# A helical minibinder on a plant ubiquitin fold

The starting design is a 67-residue minibinder directed at a membrane-anchored ubiquitin-fold protein from Streptophytina. Every structure and binding effect described here is computed, not measured.

Target sequence: MTGNQEQFEIKFRLTDGSDIGPKSFPAATSIATLKESILAQWPKDKENVPRTIKDLKLISAGKILENNKTVGECQSQSPLCDTPGTVTTMHVVVQPPTTDKDKKAANDAAHHKCGCVIL

Starting design: SSSDEDIEDLEEAFRILGLYIDKEKIKKILKEYNNPYVRKVIKKFKRGEYDKDDKEFIEALYKVAIN

Backbone model:
């Protein structure tokens, strides 16, 4: 029973050097949930305020973190923090999905992999 | 000019970390992220005074730029 809900102290570093947090999260917390927390706490007086989690990338230990992974899974594959009991810094980058490259890739995938045609 | 110096300094920061990135992507990074914090970190690389957080920050910019 003890230790089943390991907690991570996480600070989110923005590209202008400001931070959101630190805040404690259970190891079972998904990266998508971390991004929702970032959105809820995002300073509204900044430029390029993200609207959805699709607008955010989280980077830690040199890797872009995937929405469907948990904090615990990321720690197991590549330690988020070398020193136990310290705050993990994750780097947050805003990258809105309105780029032509993203739209083109999505269209190609939908066209090529569309299994919606039931005959 | 001073913008050329920032491009060279960021390119050098990537080179120190063993990361190759072309100058077009470097220019895009600086157009989007040219703020006092970014410049401070880049200069730390030039001076050899970067720490773990600085290294990870530059790696984050790299990962975003190549994706």
């Amino acid at each position: 029973m003890t230790g089943n809900q390991e907690q991570f102290e996480i600070k989110f570093r923005l590209t202008d050097g400001s931070d959101i947090g630190p805040k404690s999260f259970p190891a079972a917390t998904s990266i998508a949930t971390l991004k929702e927390s970032i959105l809820a706490q995002w300073p509204k007086d900044k430029e390029n305020v993200p609207r959805t989690i699709k607008d955010l990338k989280l980077i830690s230990a040199g890797k872009i973190l995937e929405n469907n992974k948990t904090v615990g899974e990321c720690q197991s594959q590549s330690p988020l923090c070398d020193t136990p009991g310290t705050v993990t810094t994750m780097h947050v980058v805003v990258q809105p999905p309105t780029t032509d490259k993203d739209k083109k890739a999505a269209n190609d995938a939908a066209h090529h992999k569309c299994g919606c045609v039931i005959l | 000019s001073s913008s050329d110096e920032d491009i060279e300094d960021l390119e050098e920061a990537f080179r120190i970390l063993g990361l190759y990135i072309d100058k077009e992507k470097i220019k895009k990074i600086l157009k989007e992220y040219n703020n006092p914090y970014v410049r401070k970190v880049i200069k730390k690389f030039k001076r050899g005074e970067y720490d773990k957080d600085d290294k990870e920050f530059i790696e984050a910019l790299y990962k975003v730029a190549i994706n």

The binder lies across the target's strands and adjoining loops. Tyr33 in helix 2, Asn35 in the next loop and Tyr37 in helix 3 gather around target residues 13 to 17. Helix 4 lays Phe57, Ala60 and Val64 over target His91, Ile59 and Val93, with Lys52 and Lys63 toward either end. Each candidate is made from the best design so far, the incumbent, and edits always refer to the binder.

## The strand face and its borders

Once Val38Ala + Glu56Arg + Ala60Leu is made, the binder is predicted to grip the target far more loosely than the incumbent. Val38 and Glu56 only graze the target, whereas Ala60 rests against target Ile59 and His91. Leucine may crowd that spot, but the candidate has no reliable placement and the edits cannot be separated.

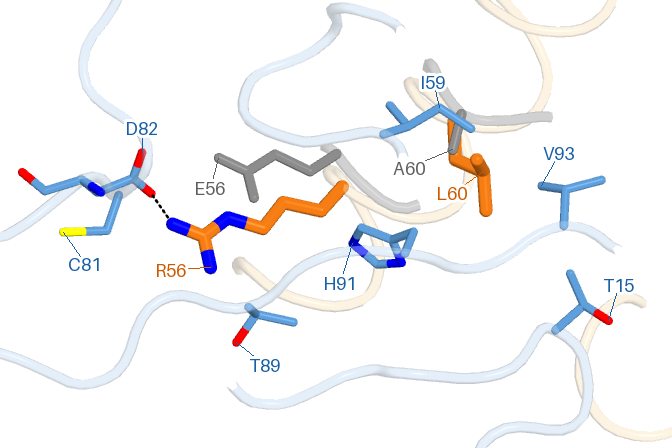
Ala60Leu and Glu56Arg near target Ile59, Thr89 and His91, with old side chains gray, new ones orange and target residues blue. Dashes in these pictures mark polar contacts in a single prediction; only those that persist from model to model count as bonds in the text.

Benchmarked against the incumbent, Tyr37Glu + Lys52Met + Ala60Met ranks far lower for predicted binding. Its docking is uncertain, and there are several suspects. Glutamate replaces a ring lying on target Asp16 with a like charge, Met52 cannot keep the salt bridge to target Asp82, and position 60 again gains bulk.

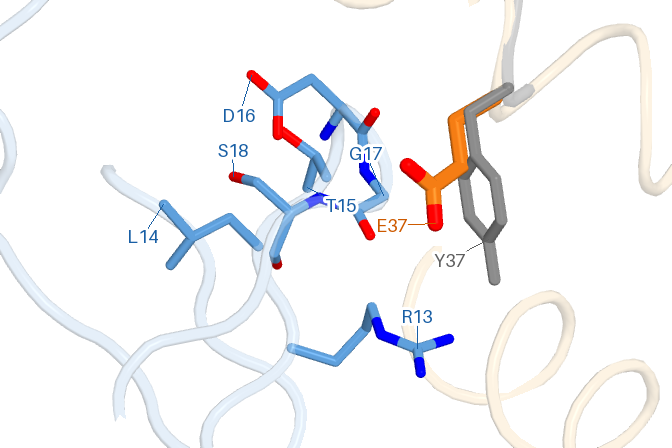
Tyr37Glu, laid onto the earlier pose, near target Arg13, Asp16 and Gly17.

Assuming the binder acquires Tyr33Phe + Glu56Arg + Lys63Arg, the complex is expected to be less stable. Tyr33 touches target Thr15 and Val93, and binder Lys63 lies along target Gly62 and Ile64. Both receive conservative replacements, yet no dependable pose emerges to show which of the three edits matters.

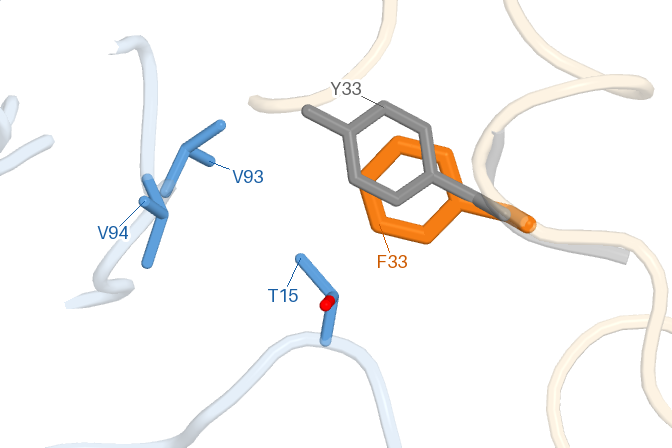
Tyr33Phe, laid onto the earlier pose, beside target Thr15, Val93 and Val94.

Under Glu24Arg, the modelled interaction is essentially unaffected. This helix 2 position makes no lasting contact with either side chain, which probably explains why a charge reversal passes unnoticed. The edit is not kept.

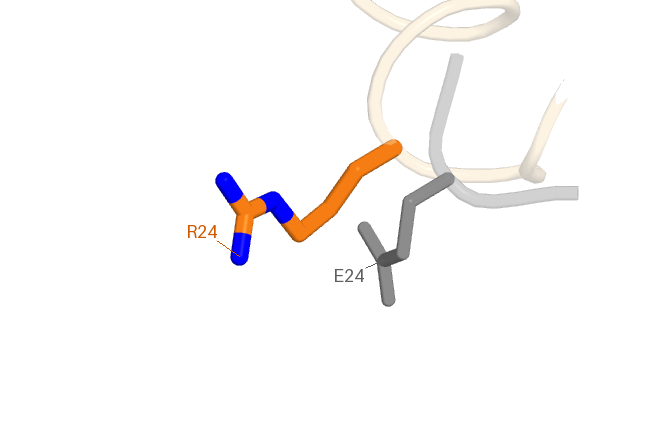
Glu24Arg, with no target residue close enough to draw.

Carrying Phe57Lys, the binder is severely impaired in predicted binding. The phenylalanine ring covers target Thr15 and His91, linking the loop to the strand face, and the lysine candidate finds no clear position. A flexible, charged chain is presumably a poor substitute for that flat, nonpolar surface.

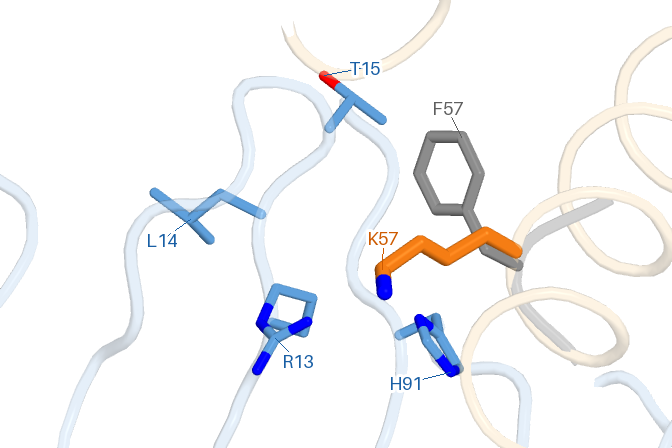
Phe57Lys, laid onto the earlier pose, near target Thr15 and His91.

## The Asp82 and Asp16 loops

By the model's reckoning, Lys52Arg + Asn67Tyr is a far weaker binder than the incumbent. Arginine retains the charge that pairs with target Asp82, while tyrosine puts a large ring where the terminal asparagine meets target Ile64. The ring could be the difficulty, but the pose is too uncertain to tell.

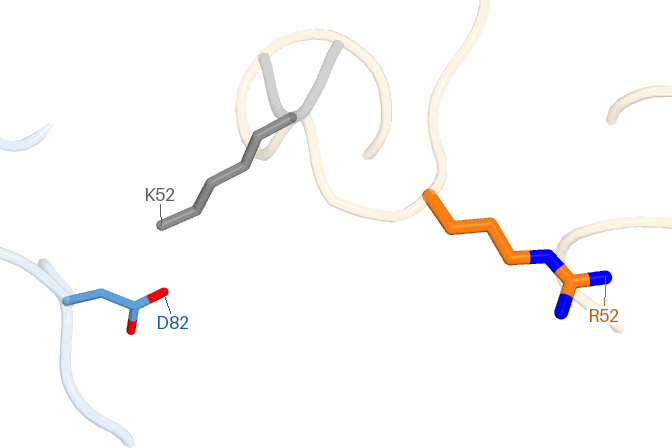
Lys52Arg, laid onto the earlier pose, beside target Asp82.

Once Asn35Phe + Lys52Ile is made, the predicted grip is much looser. Asn35 hydrogen-bonds to the backbone of target Thr15 and leans on Asp16, and Lys52 pairs with target Asp82. Neither replacement side chain can supply those polar interactions, and the candidate has no trustworthy placement.

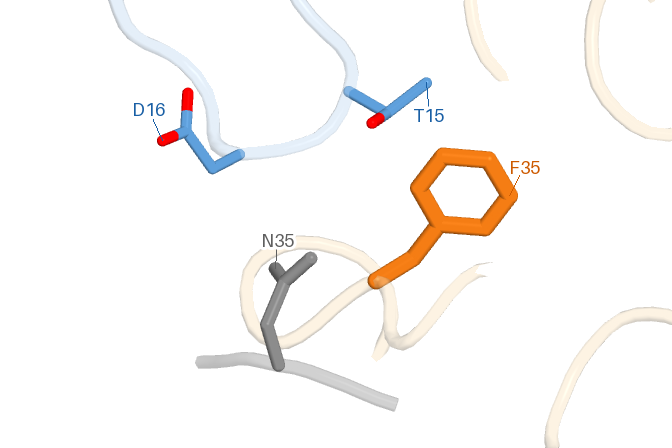
Asn35Phe, laid onto the earlier pose, beside target Thr15 and Asp16.

Against the incumbent, Lys52Leu + Asn67Ser ranks far lower in computed binding. Leucine gives up the charge facing target Asp82, and serine has less reach toward target Ile64. With the docking unresolved, either could be responsible.

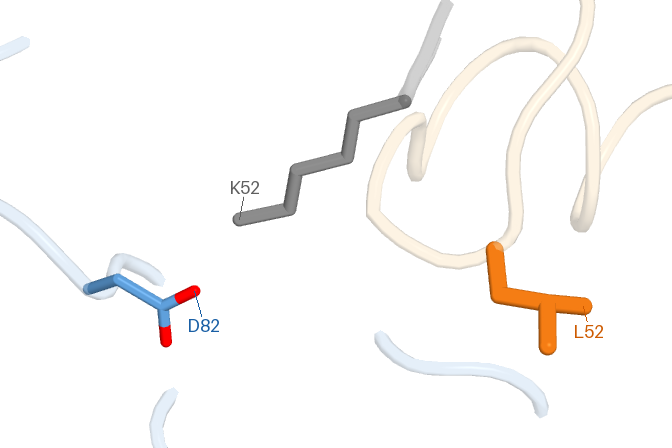
Lys52Leu, laid onto the earlier pose, beside target Asp82.

With Tyr37Leu, the complex is expected to be far less stable, and no convincing pose is found. Tyr37 hydrogen-bonds to target Arg13 while lying over Asp16 and Gly17. Leucine has neither the hydroxyl nor the flat ring, so hydrophobic bulk alone appears insufficient here.

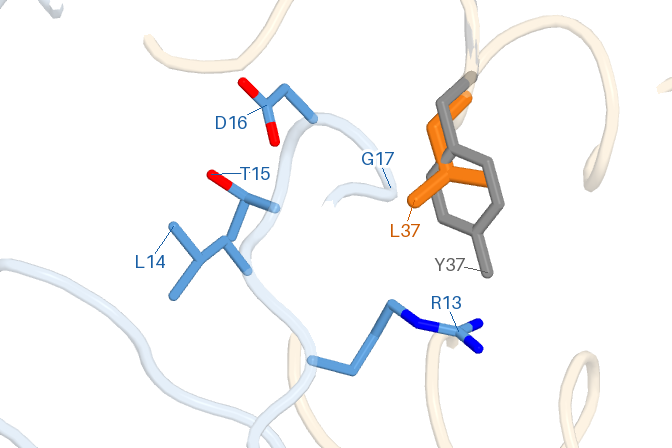
Tyr37Leu, laid onto the earlier pose, near target Arg13, Asp16 and Gly17.

## The C-terminal end of helix 4

Under Val64Tyr, the interaction is predicted to be disfavoured. Valine makes a compact, nonpolar contact with target Val93. Tyrosine may be too large for the space, though the candidate's placement is too doubtful to confirm a clash.

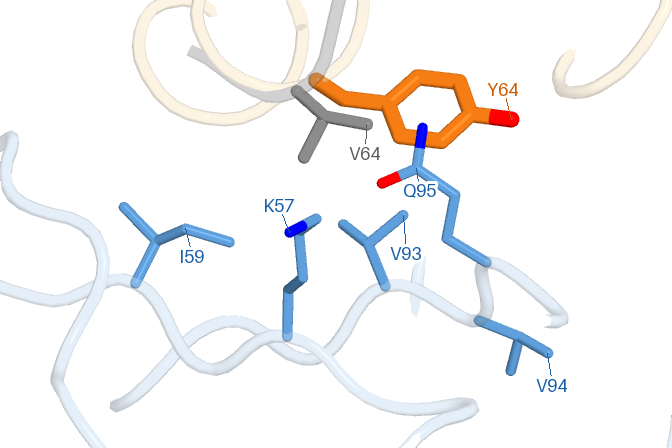
Val64Tyr, laid onto the earlier pose, near target Lys57, Val93 and Gln95.

Carrying Lys63Leu, the binder is greatly improved in predicted binding, and this candidate becomes the incumbent. Leucine keeps the contacts with target Gly62 and Ile64 and also reaches the target's own Lys63. It likely offers this loop a better nonpolar surface while removing a positive charge from beside a target lysine.

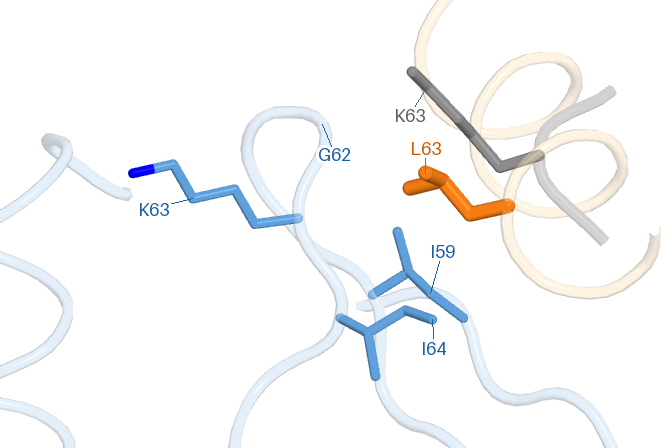
Lys63Leu against target Gly62, Lys63 and Ile64.

By the model's reckoning, Lys52His + Glu56Lys + Leu63Pro is a much weaker binder, with no settled pose. In this incumbent, Lys52 merely brushes target Leu80, and Glu56 is also marginal. Proline is the likeliest culprit, since it removes leucine's surface and tends to disrupt helices, but it is not tested alone.

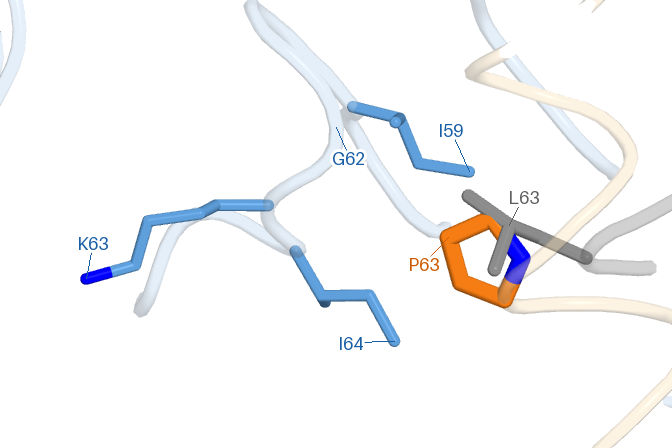
Leu63Pro near target Gly62, Lys63 and Ile64.

## Around Thr15 and Ile64

Once Lys28Arg + Asn35Ser is made, the binder is expected to hold the target more tightly, and both edits are carried forward. Ser35 preserves the hydrogen bond to the target's Thr15 backbone and the contact with Asp16, so a smaller polar residue can serve here. Position 28 stays clear of the target. These unchanged contacts do not explain the gain.

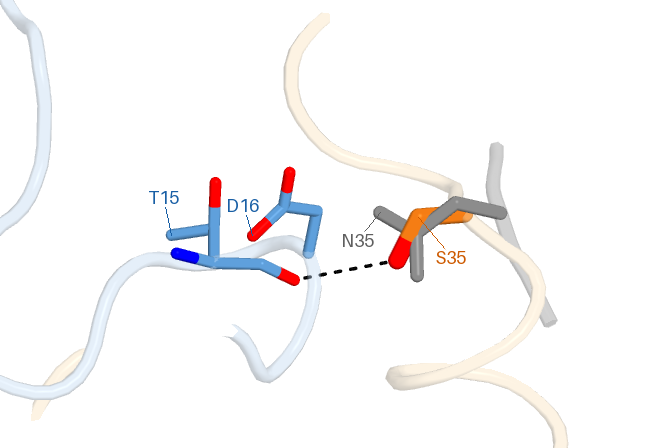
Asn35Ser beside target Thr15 and Asp16.

Benchmarked against the new incumbent, Leu63Ile ranks far lower for predicted binding. Isoleucine still meets target Gly62 and Ile64 but loses target Lys63, and binder Val64 loses its contact with target Lys57. The two side chains are isomers, so shape seems decisive: branching next to the backbone may seat the helix differently.

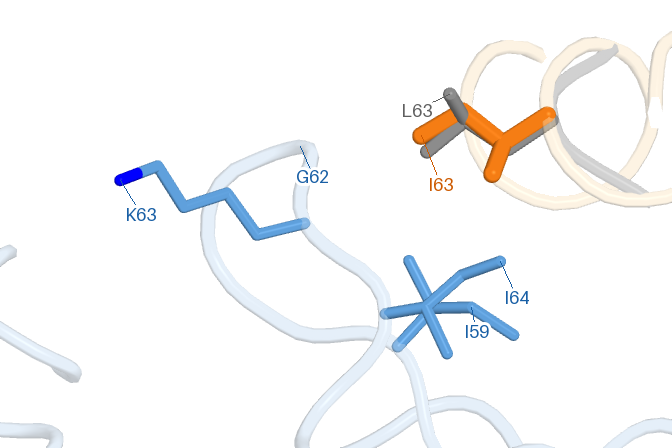
Leu63Ile near target Gly62, Lys63 and Ile64, with the old binder laid onto the new pose.

Assuming the binder acquires Tyr33Gly, the modelled complex is far less stable. In the incumbent, the tyrosine rests on target Thr15 and Val93 and hydrogen-bonds to the Val94 backbone. Glycine loses all of this and may also loosen helix 2. Farther away, binder Asp53 parts from target Thr89, suggesting a wider disturbance.

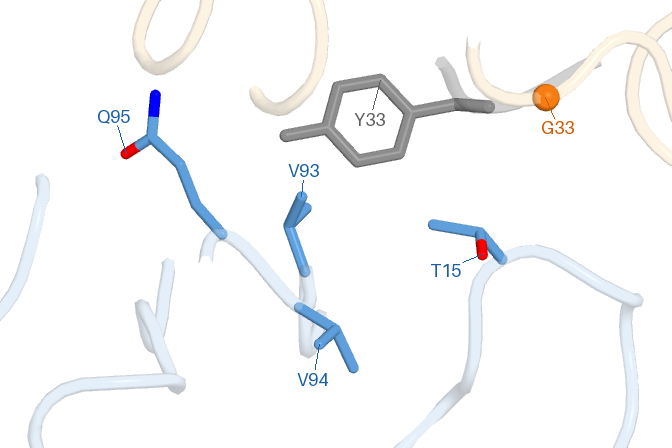
Tyr33Gly near target Thr15, Val93 and Val94.

Under Lys31Arg + Glu32Arg + Asn67Gln, the interaction is predicted to be favoured, and this candidate takes over as incumbent. Positions 31 and 32 have no persistent target contact before or after, and Gln67 meets target Ile64 as asparagine does. Glutamine's reach or the added positive charge might help, but the contacts do not say.

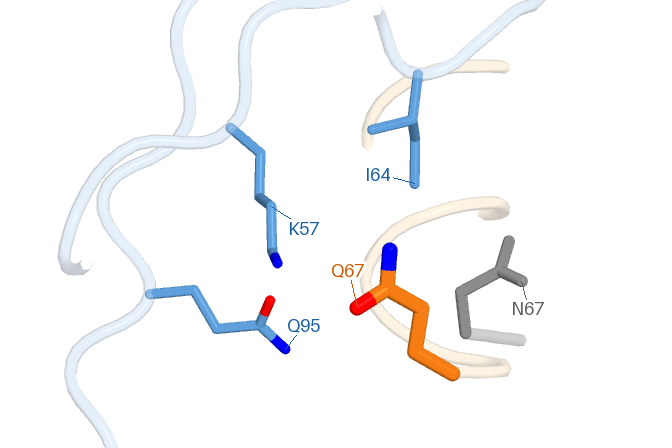
Asn67Gln near target Lys57, Ile64 and Gln95.

## Over Ile59 and Thr89

Carrying Tyr20Arg + Asp53Leu + Ala60Ser, the binder is heavily impaired in computed binding and cannot be placed with confidence. In the incumbent, Asp53 touches target Thr89 and Ala60 touches target Ile59, while Tyr20 sits in a loop with no regular target contact. This candidate alone cannot separate their effects.

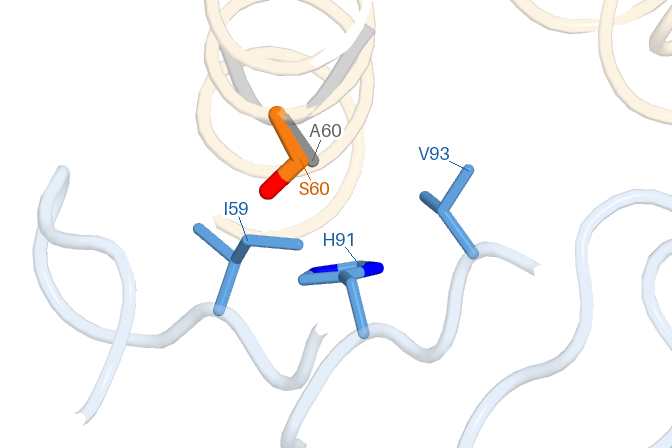
Ala60Ser, laid onto the earlier pose, near target Ile59, His91 and Val93.

By the model's reckoning, Lys46Arg + Lys52Arg + Ala60Ser binds about as well as the incumbent, which stays. Arg46 remains off the interface, and Ser60 keeps the contact with target Ile59. Arg52 forms a salt bridge with target Asp82 where lysine only skims it, yet the combination brings no net gain.

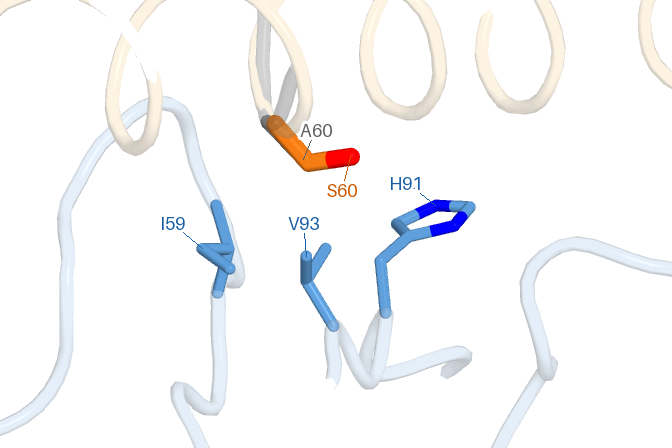
Ala60Ser beside target Ile59, His91 and Val93.

Once Asp53Leu + Ala60Ser is made, the predicted grip is about as tight as the incumbent's, and neither edit is kept. Leu53 still meets target Thr89, Ser60 touches target Ile59 and His91, and binder Glu56 now settles against that histidine. Because this pair is tolerated, the earlier loss with all three edits points to Tyr20Arg, perhaps through damage to the binder's own fold.

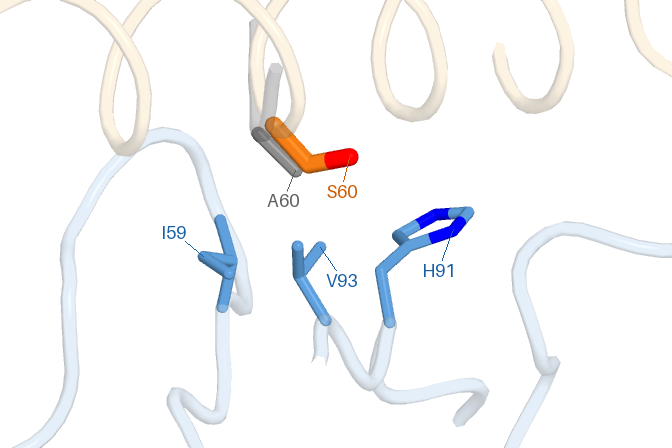
Ala60Ser near target Ile59, His91 and Val93.

## What this target wants from a binder

The best design carries Lys28Arg + Lys31Arg + Glu32Arg + Asn35Ser + Lys63Leu + Asn67Gln. It is predicted to bind far better than the start, with a confidently modelled interface.

Best design: SSSDEDIEDLEEAFRILGLYIDKEKIKRILRRYNSPYVRKVIKKFKRGEYDKDDKEFIEALYLVAIQ

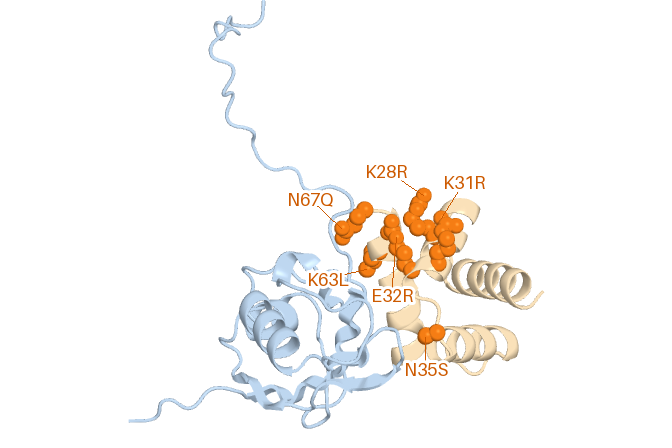
The whole final complex, with the target pale blue, the binder pale orange and side chains that differ from the start as orange spheres.

The predictions favor three aromatic anchors on the binder: Tyr33 against target Thr15, Val93 and the Val94 backbone, Tyr37 against target Arg13, Asp16 and Gly17, and Phe57 over target Thr15 and His91. Between the tyrosines, position 35 suits a small polar residue that can hydrogen-bond to the target's Thr15 backbone.

Along helix 4, they favor leucine at 63 against target residues 62 to 64, the only gain traced to a single edit. Position 60 accepts alanine or serine over target Ile59. Compact Val64 meets target Lys57, Val93 and Gln95, with a backbone hydrogen bond to the last, and Gln67 rests on target Ile64. Position 53 appears more permissive, and the best design does without a firm salt bridge to target Asp82.

The predictions argue against stripping the aromatic anchors, placing isoleucine at 63 or tyrosine at 64, and changing Tyr20 to arginine. Proline at 63 and large side chains at 60 also look risky, although they are seen only alongside other edits.